Designing a minibinder against CheW

A glutamate set among arginines marked the binding site on CheW, a chemotaxis protein from Vibrionaceae. Around it lay valine-rich strands, flanked by loops and a short helical stretch.

Target sequence: MINDSKEYLSFVIEEEEYAIDILDVREVRGWTHIRALPNSPSYILGVLELRGEYIPIIDLRQKFGFEPSQISDLTVVILLKFNSSSLGIIVDAVADVYPLTQEQVQPPPLGGEHPRYRYIKGIANINNKHIILVKLEKFFDLQELDQVLSDKIS

Starting binder, 79 residues: SKKYELEKYPRLVPSDDPDDLLDAFEVLFELFDKNKKLVKEVKELFEANKYDPETMKKLKSMALKEFVKLSKEFRKIMQ

Predicted complex (target, then binder):
Amino acid sequence: MINDSKEYLSFVIEEEEYAIDILDVREVRGWTHIRALPNSPSYILGVLELRGEYIPIIDLRQKFGFEPSQISDLTVVILLKFNSSSLGIIVDAVADVYPLTQEQVQPPPLGGEHPRYRYIKGIANINNKHIILVKLEKFFDLQELDQVLSDKIS
Amino acid sequence: SKKYELEKYPRLVPSDDPDDLLDAFEVLFELFDKNKKLVKEVKELFEANKYDPETMKKLKSMALKEFVKLSKEFRKIMQ
């Protein structure tokens, strides 16, 4: 078998560990000042201006249905790139970088009560814990986010 | 302190821009004054291969791994 491993950056929300392909990661940084957007959904904390680009910053805890994140010196922002769109998420912590092969990834759970399973790429078991691999571009309507920014910034 | 320096350098993490990636490595290693051999190896690999996509993937992986280590150390200090 030719090497088919991909590397994933993992992070924590509410004691669950999620991971994303490092090729989708544009930047990881500590919390910084962002420009709030009034009259936006509460999970959109605001925008970060980076090199002339306005990037929406998302509270992933709220999007998952948990209580809003409490911003602190320990808050980490992960900036992601999907084709020509970017978005940032805040997470409770970054955890690790994992090299995962296709054989280490089990398919997402069949059915269940949680409506968000379509954004789950798969589940890996490492060190007696599960890591939920995600496709965050399937969790957000990127066209809707772009429209919100155009209406608020212009 | 290390907390204060992390706030001072908001781009401590690799980007897709090769020069920003090198800058992020230098900031991270300066903050923790660790592993001068690793710093030298990263700089040599970067200078020899910075336009090679596979090298950029490797450097990105190395930078993210180092950021995770430093983030864990920062959390221990703050707790």

All structures and effects on binding were computed, and none was measured. The starting binder lay against CheW mainly through its fourth helix. Each round made a change to the parent, meaning the best design so far, and the parent stayed in place unless the change is described as kept.

Round 1. K60L replaced a helix 4 lysine that hydrogen-bonded to the backbone of target I22 and V25. The variant probably bound far less strongly than the parent. It had no reliable modelled position on CheW, plausibly because a leucine side chain cannot donate hydrogen bonds.

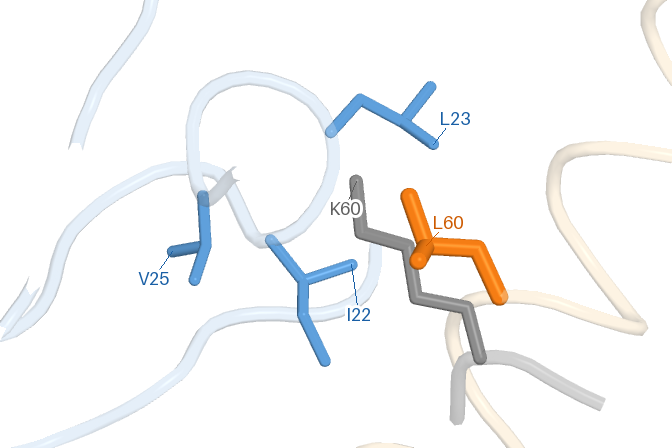
K60L is shown with the old side chain in gray, the new one in orange, and target I22, L23 and V25 in blue. The close-ups each come from a single predicted structure, whose polar contacts are dashed; the text counts only contacts that most of the models share.

Round 2. P14E altered a loop proline that grazed target R26 and E27. The change was predicted to be highly detrimental to binding. The variant's placement was uncertain; glutamate may have loosened the loop or repelled target E27.

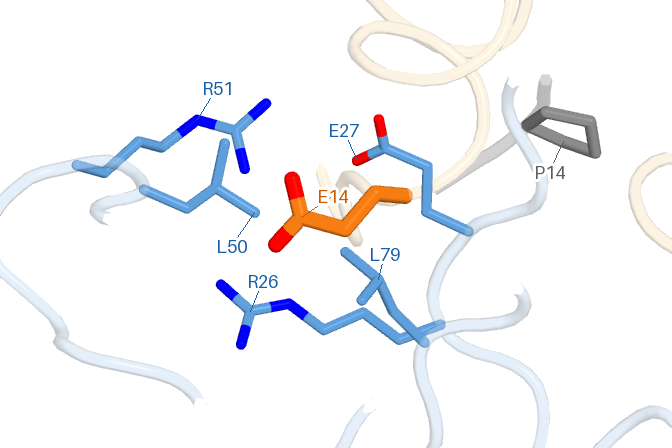
P14E is overlaid on the parent's pose near target R26, E27 and R51.

Round 3. R75Y removed a helix 4 arginine that hydrogen-bonded to the backbone of target L74 and D92 and rested against L74 and A93. Afterwards, the complex showed severely impaired binding in the prediction. No dependable arrangement emerged, and a rigid tyrosine probably could not reproduce arginine's spread of hydrogen bonds.

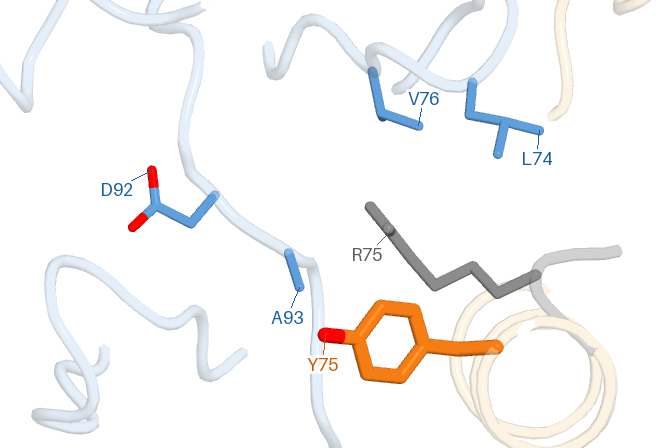
R75Y is shown with target L74, V76, D92 and A93.

Round 4. V68K replaced a helix 4 valine seated against target V94 and D96. Predicted binding trailed far behind the parent's. The new contacts could not be established, but a long, charged side chain likely suited this close, partly nonpolar spot poorly.

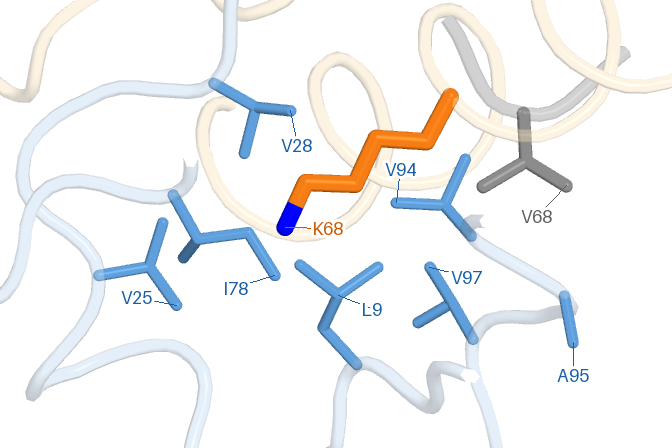
V68K is overlaid on the parent's pose near target V94, A95 and V97.

Round 5. R75L exchanged the arginine bonded to the backbone of target L74 and D92 for leucine. In short, much worse binding was expected. The complex was again poorly defined, suggesting that hydrophobic bulk could not substitute for those hydrogen bonds.

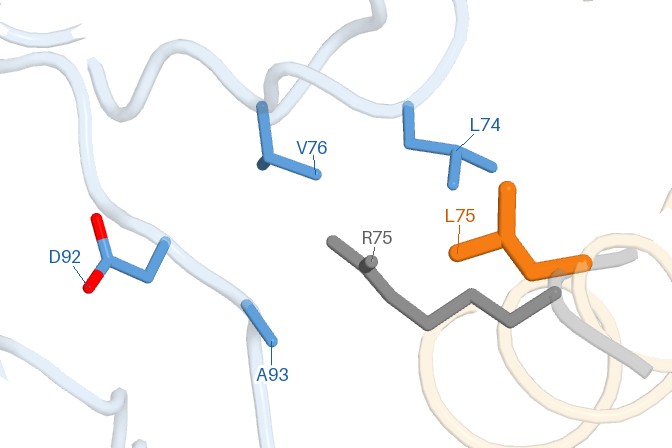
R75L is overlaid on the parent's pose beside target L74, D92 and A93.

Round 6. D16H changed a loop aspartate with no lasting target contact. Computed target engagement was comparable to the parent's. Histidine found no regular partner either, which probably explained the tolerance in this parent.

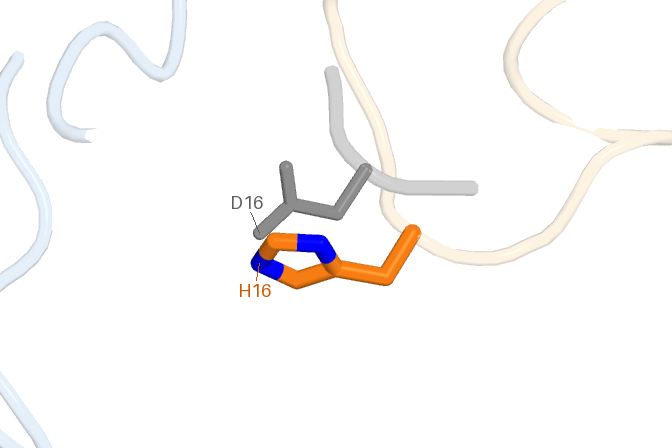
D16H is shown with the parent laid onto the new pose and no target residue close enough to draw.

Round 7. R11Y replaced a helix 1 arginine that formed a salt bridge with target E27 but sat near the like charge of target R51. The variant probably bound about as strongly as the parent. Tyrosine only brushed target E27, V28 and R29, so the lost attraction and relieved repulsion may have cancelled.

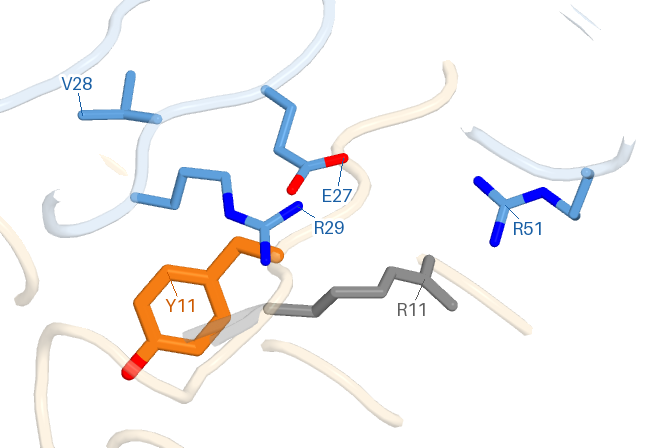
R11Y is shown with target E27, V28, R29 and R51.

Round 8. P14K put lysine in place of the proline skimming target R26 and E27. It was predicted to harm binding greatly, and the binder could not be placed with confidence. Since opposite charges had fared alike here, loss of proline's backbone constraint seemed a likelier cause than charge repulsion.

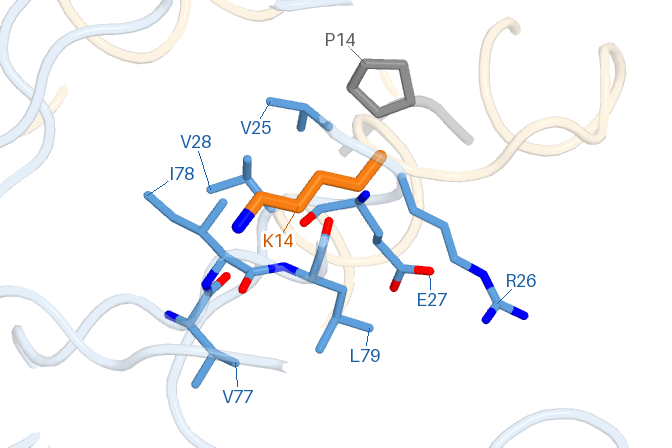
P14K is overlaid on the parent's pose near target R26, E27 and V28.

Round 9. S71K lengthened a helix 4 serine in slight contact with target V94. Following the change, modelled binding was sharply impaired. No trustworthy fit was found, perhaps because lysine needed more room than this part of the interface offered.

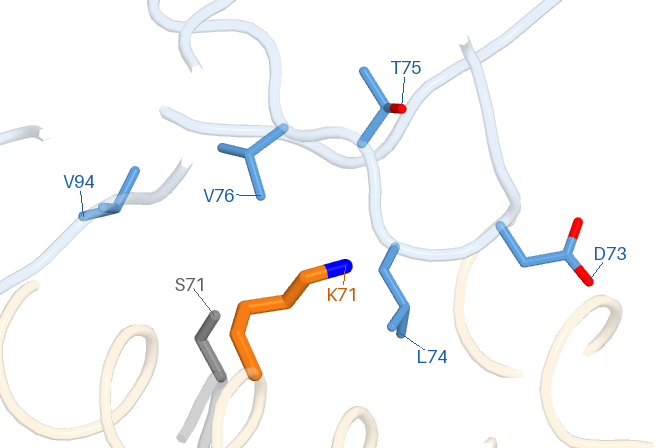
S71K is shown with target L74, V76 and V94.

Round 10. K60E reversed the charge of the lysine bonded to the backbone of target I22 and V25. Expected binding fell far short of the parent's. The geometry was unresolved, but glutamate would presumably have faced carbonyl oxygens with no hydrogen to donate.

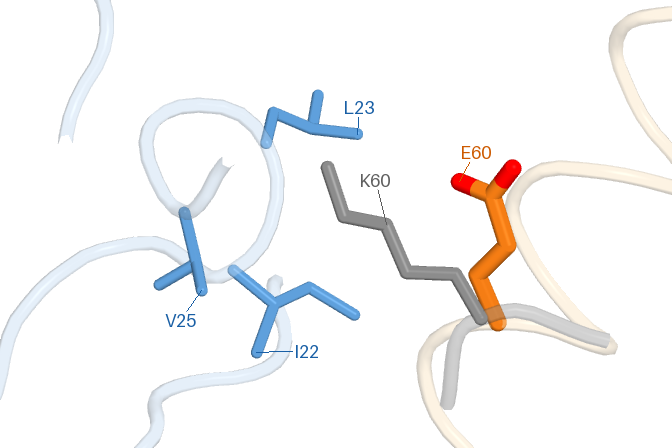
K60E is overlaid on the parent's pose beside target I22, L23 and V25.

Round 11. K60R preserved the positive charge facing the backbone of target I22 and V25. The prediction, in brief, was much worse binding. Even arginine gave no convincing complex, suggesting that the site needed lysine's compact ammonium tip as well as its charge.

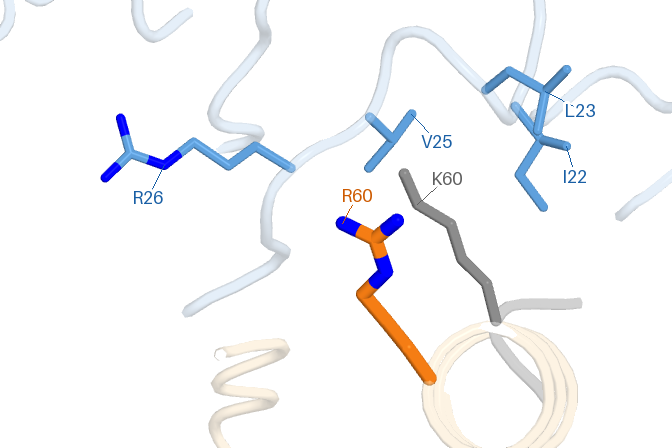
K60R is shown with target I22, L23, V25 and R26.

Round 12. V68L enlarged the valine lying against target V94 and D96. Predicted target engagement was greatly reduced, and the binder's position became unclear. Together with V68K, this pointed to a space shaped for a short side chain.

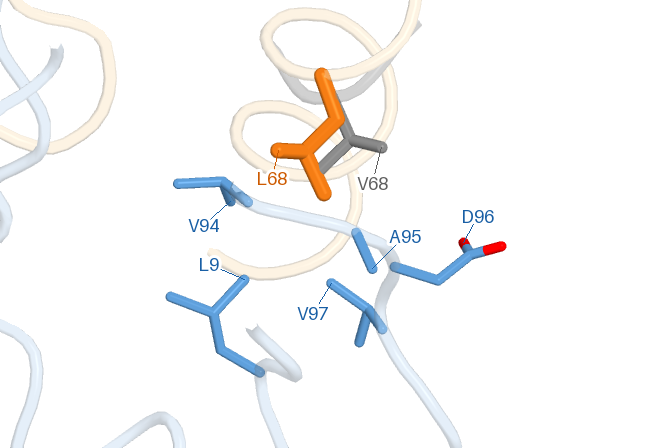
V68L is shown with target L9, V94, D96 and V97.

Round 13. K65W replaced a helix 4 lysine that formed a salt bridge with target E7 and leaned on target V97. The variant probably bound much more weakly. Its contacts were uncertain, though tryptophan could not keep the charge pair and may have been too bulky.

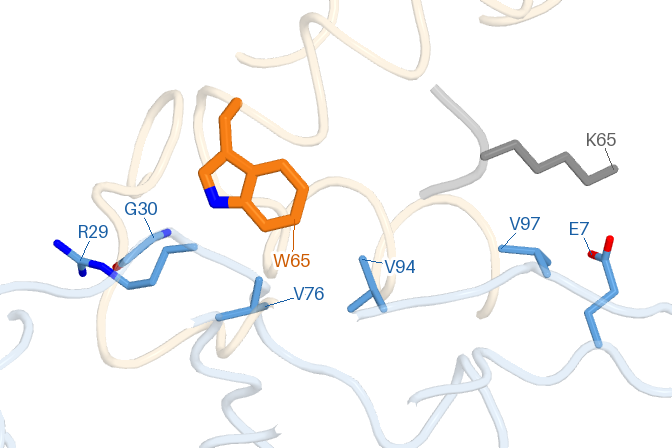
K65W is overlaid on the parent's pose with target E7, V94 and V97.

Round 14. D20V changed a helix 2 aspartate that had no consistent target contact. It was predicted to be highly beneficial for binding and was kept. Valine packed against target R51, while binder P14 gained a backbone hydrogen bond with target V28 and binder S15 packed against and hydrogen-bonded to target E27. Binder R11 lost both its salt bridge with target E27 and its proximity to target R51. A nonpolar contact with that arginine may have helped the binder's loop settle along the target strand.

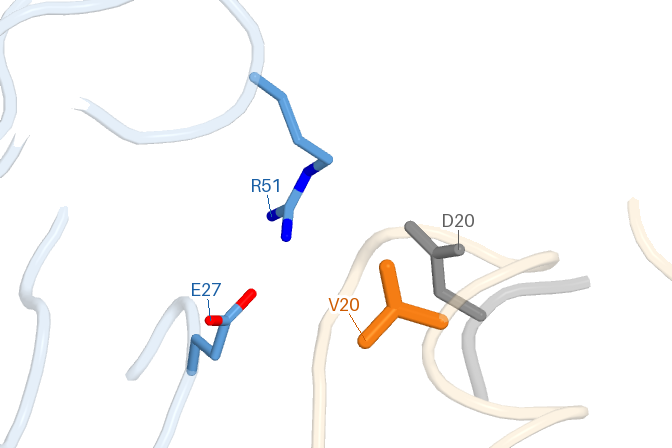
D20V is shown with target E27 and R51.

Round 15. Y9F removed the hydroxyl from a helix 1 tyrosine that lightly touched target G30 and V76. The resulting complex showed improved predicted binding, and the change was kept alongside D20V. Phenylalanine made no persistent target contact, and binder F74 lost its packing against target D73 and L74. The contacts did not explain the gain.

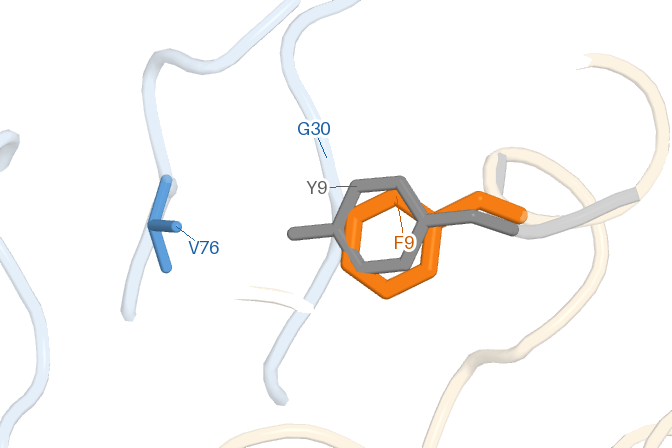
Y9F is shown with target G30 and V76.

Round 16. L21F enlarged a helix 2 leucine with no regular partner on CheW. Computed binding lagged far behind the parent's. Phenylalanine also stayed clear of CheW, but the backbone bond to target V28 shifted from binder P14 to L12. Binder S15 lost its hydrogen bond to target E27, and binder V13 left target R29. Binder R11 approached that like-charged arginine, while binder F74 regained target L74. Extra bulk within the binder may have displaced the loop.

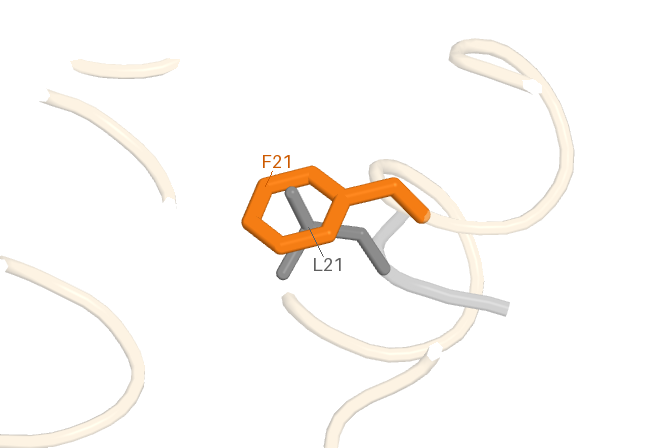
L21F is shown with no target residue close enough to draw.

Round 17. K58E reversed the charge of a helix 4 lysine that did not steadily touch CheW. In short, binding was likely unchanged. Glutamate made no stable contact either, so charge here seemed to matter little.

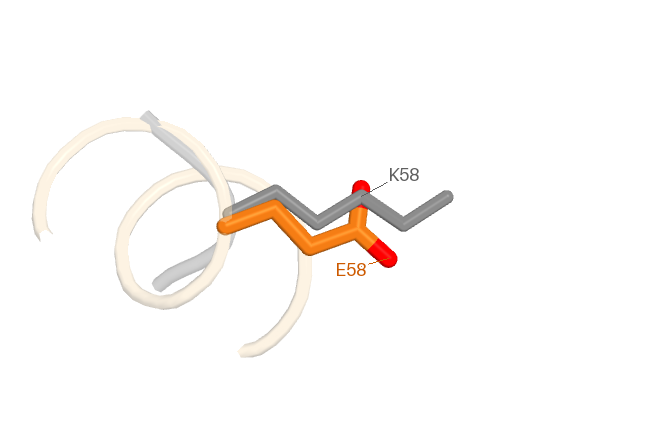
K58E is shown without target residues, as none lay near enough.

Round 18. S61I replaced a helix 4 serine hydrogen-bonded to target E7. Modelled target engagement resembled the parent's. Isoleucine packed against target E7 and I22, while binder K65 lost its salt bridge with that glutamate. The added packing may have offset the lost polar contacts.

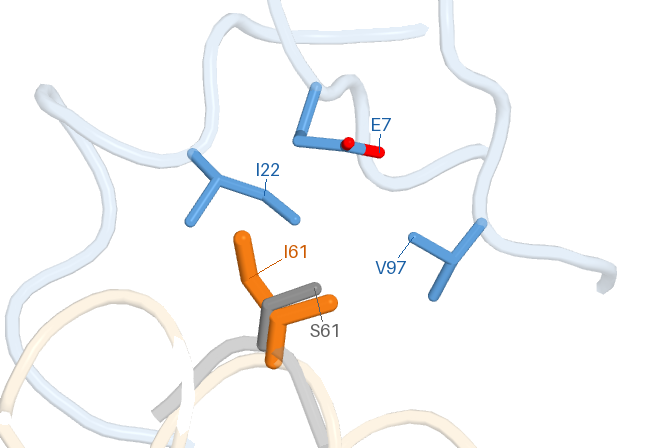
S61I is shown with target E7, I22 and V97.

Round 19. V20W enlarged the valine resting on target R51. The variant probably bound far less strongly than the parent. Tryptophan still met that arginine, binder P10 gained packing and a backbone bond with target G30, and binder F74 touched target L74 again. However, binder D16 lost its salt bridge with target K81, and binder K72 its packing against target A95. The large ring may have shifted the binder into a poorer fit.

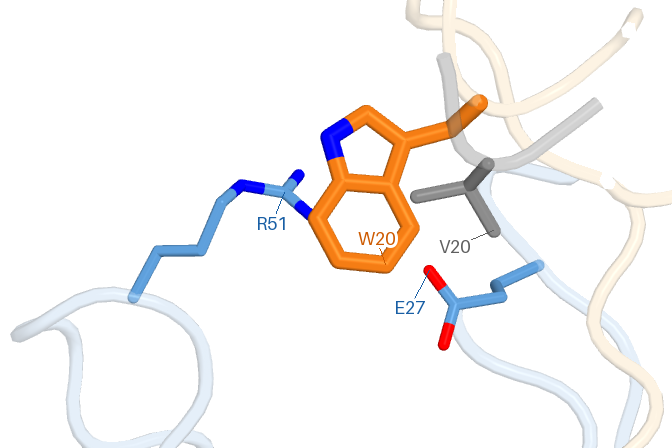
V20W is shown with target E27 and R51.

The best design carried D20V and Y9F and was predicted to bind far better than the starting binder, with a confidently modelled interface.

Final sequence: SKKYELEKFPRLVPSDDPDVLLDAFEVLFELFDKNKKLVKEVKELFEANKYDPETMKKLKSMALKEFVKLSKEFRKIMQ

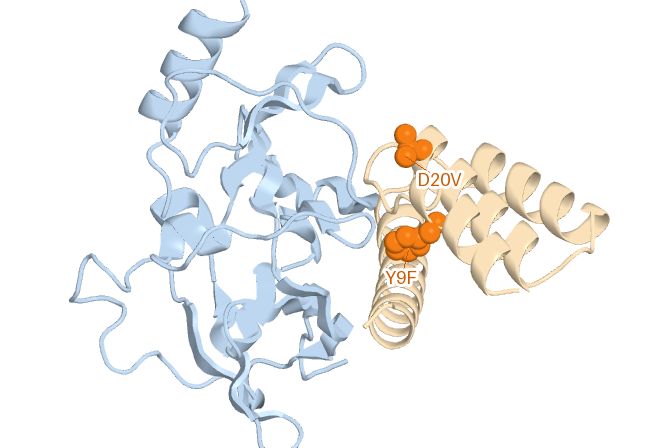
The whole final complex is shown with CheW in pale blue, the binder in pale orange, and the side chains changed by Y9F and D20V as orange spheres.

The predictions favored a helix that offered hydrogen-bond donors to CheW's backbone: lysine at binder position 60 for target I22 and V25, and arginine at 75 for target L74 and D92. Between them, they favored lysine at 65 opposite target E7, and small side chains, valine at 68 and serine at 71, near target V94. Binder L64, F67 and M78 added hydrophobic packing and K72 bonded to the backbone of target A95, though none of these was varied.

The predictions also favored a loop running along target R26 to R29, with proline at binder position 14 and a compact valine at 20 against target R51. In the final model, binder S15 hydrogen-bonded to target E27, and binder D16 and D17 paired with target K81 and R51, so the earlier tolerance at 16 may not have carried over. Phenylalanine was preferred at binder position 9 for unclear reasons, while 11, 58 and 61 tolerated the changes tried. The changes to avoid, by these predictions, were replacing binder P14, K60, K65 or R75, enlarging 68 or 71, and putting large aromatics at 20 or 21.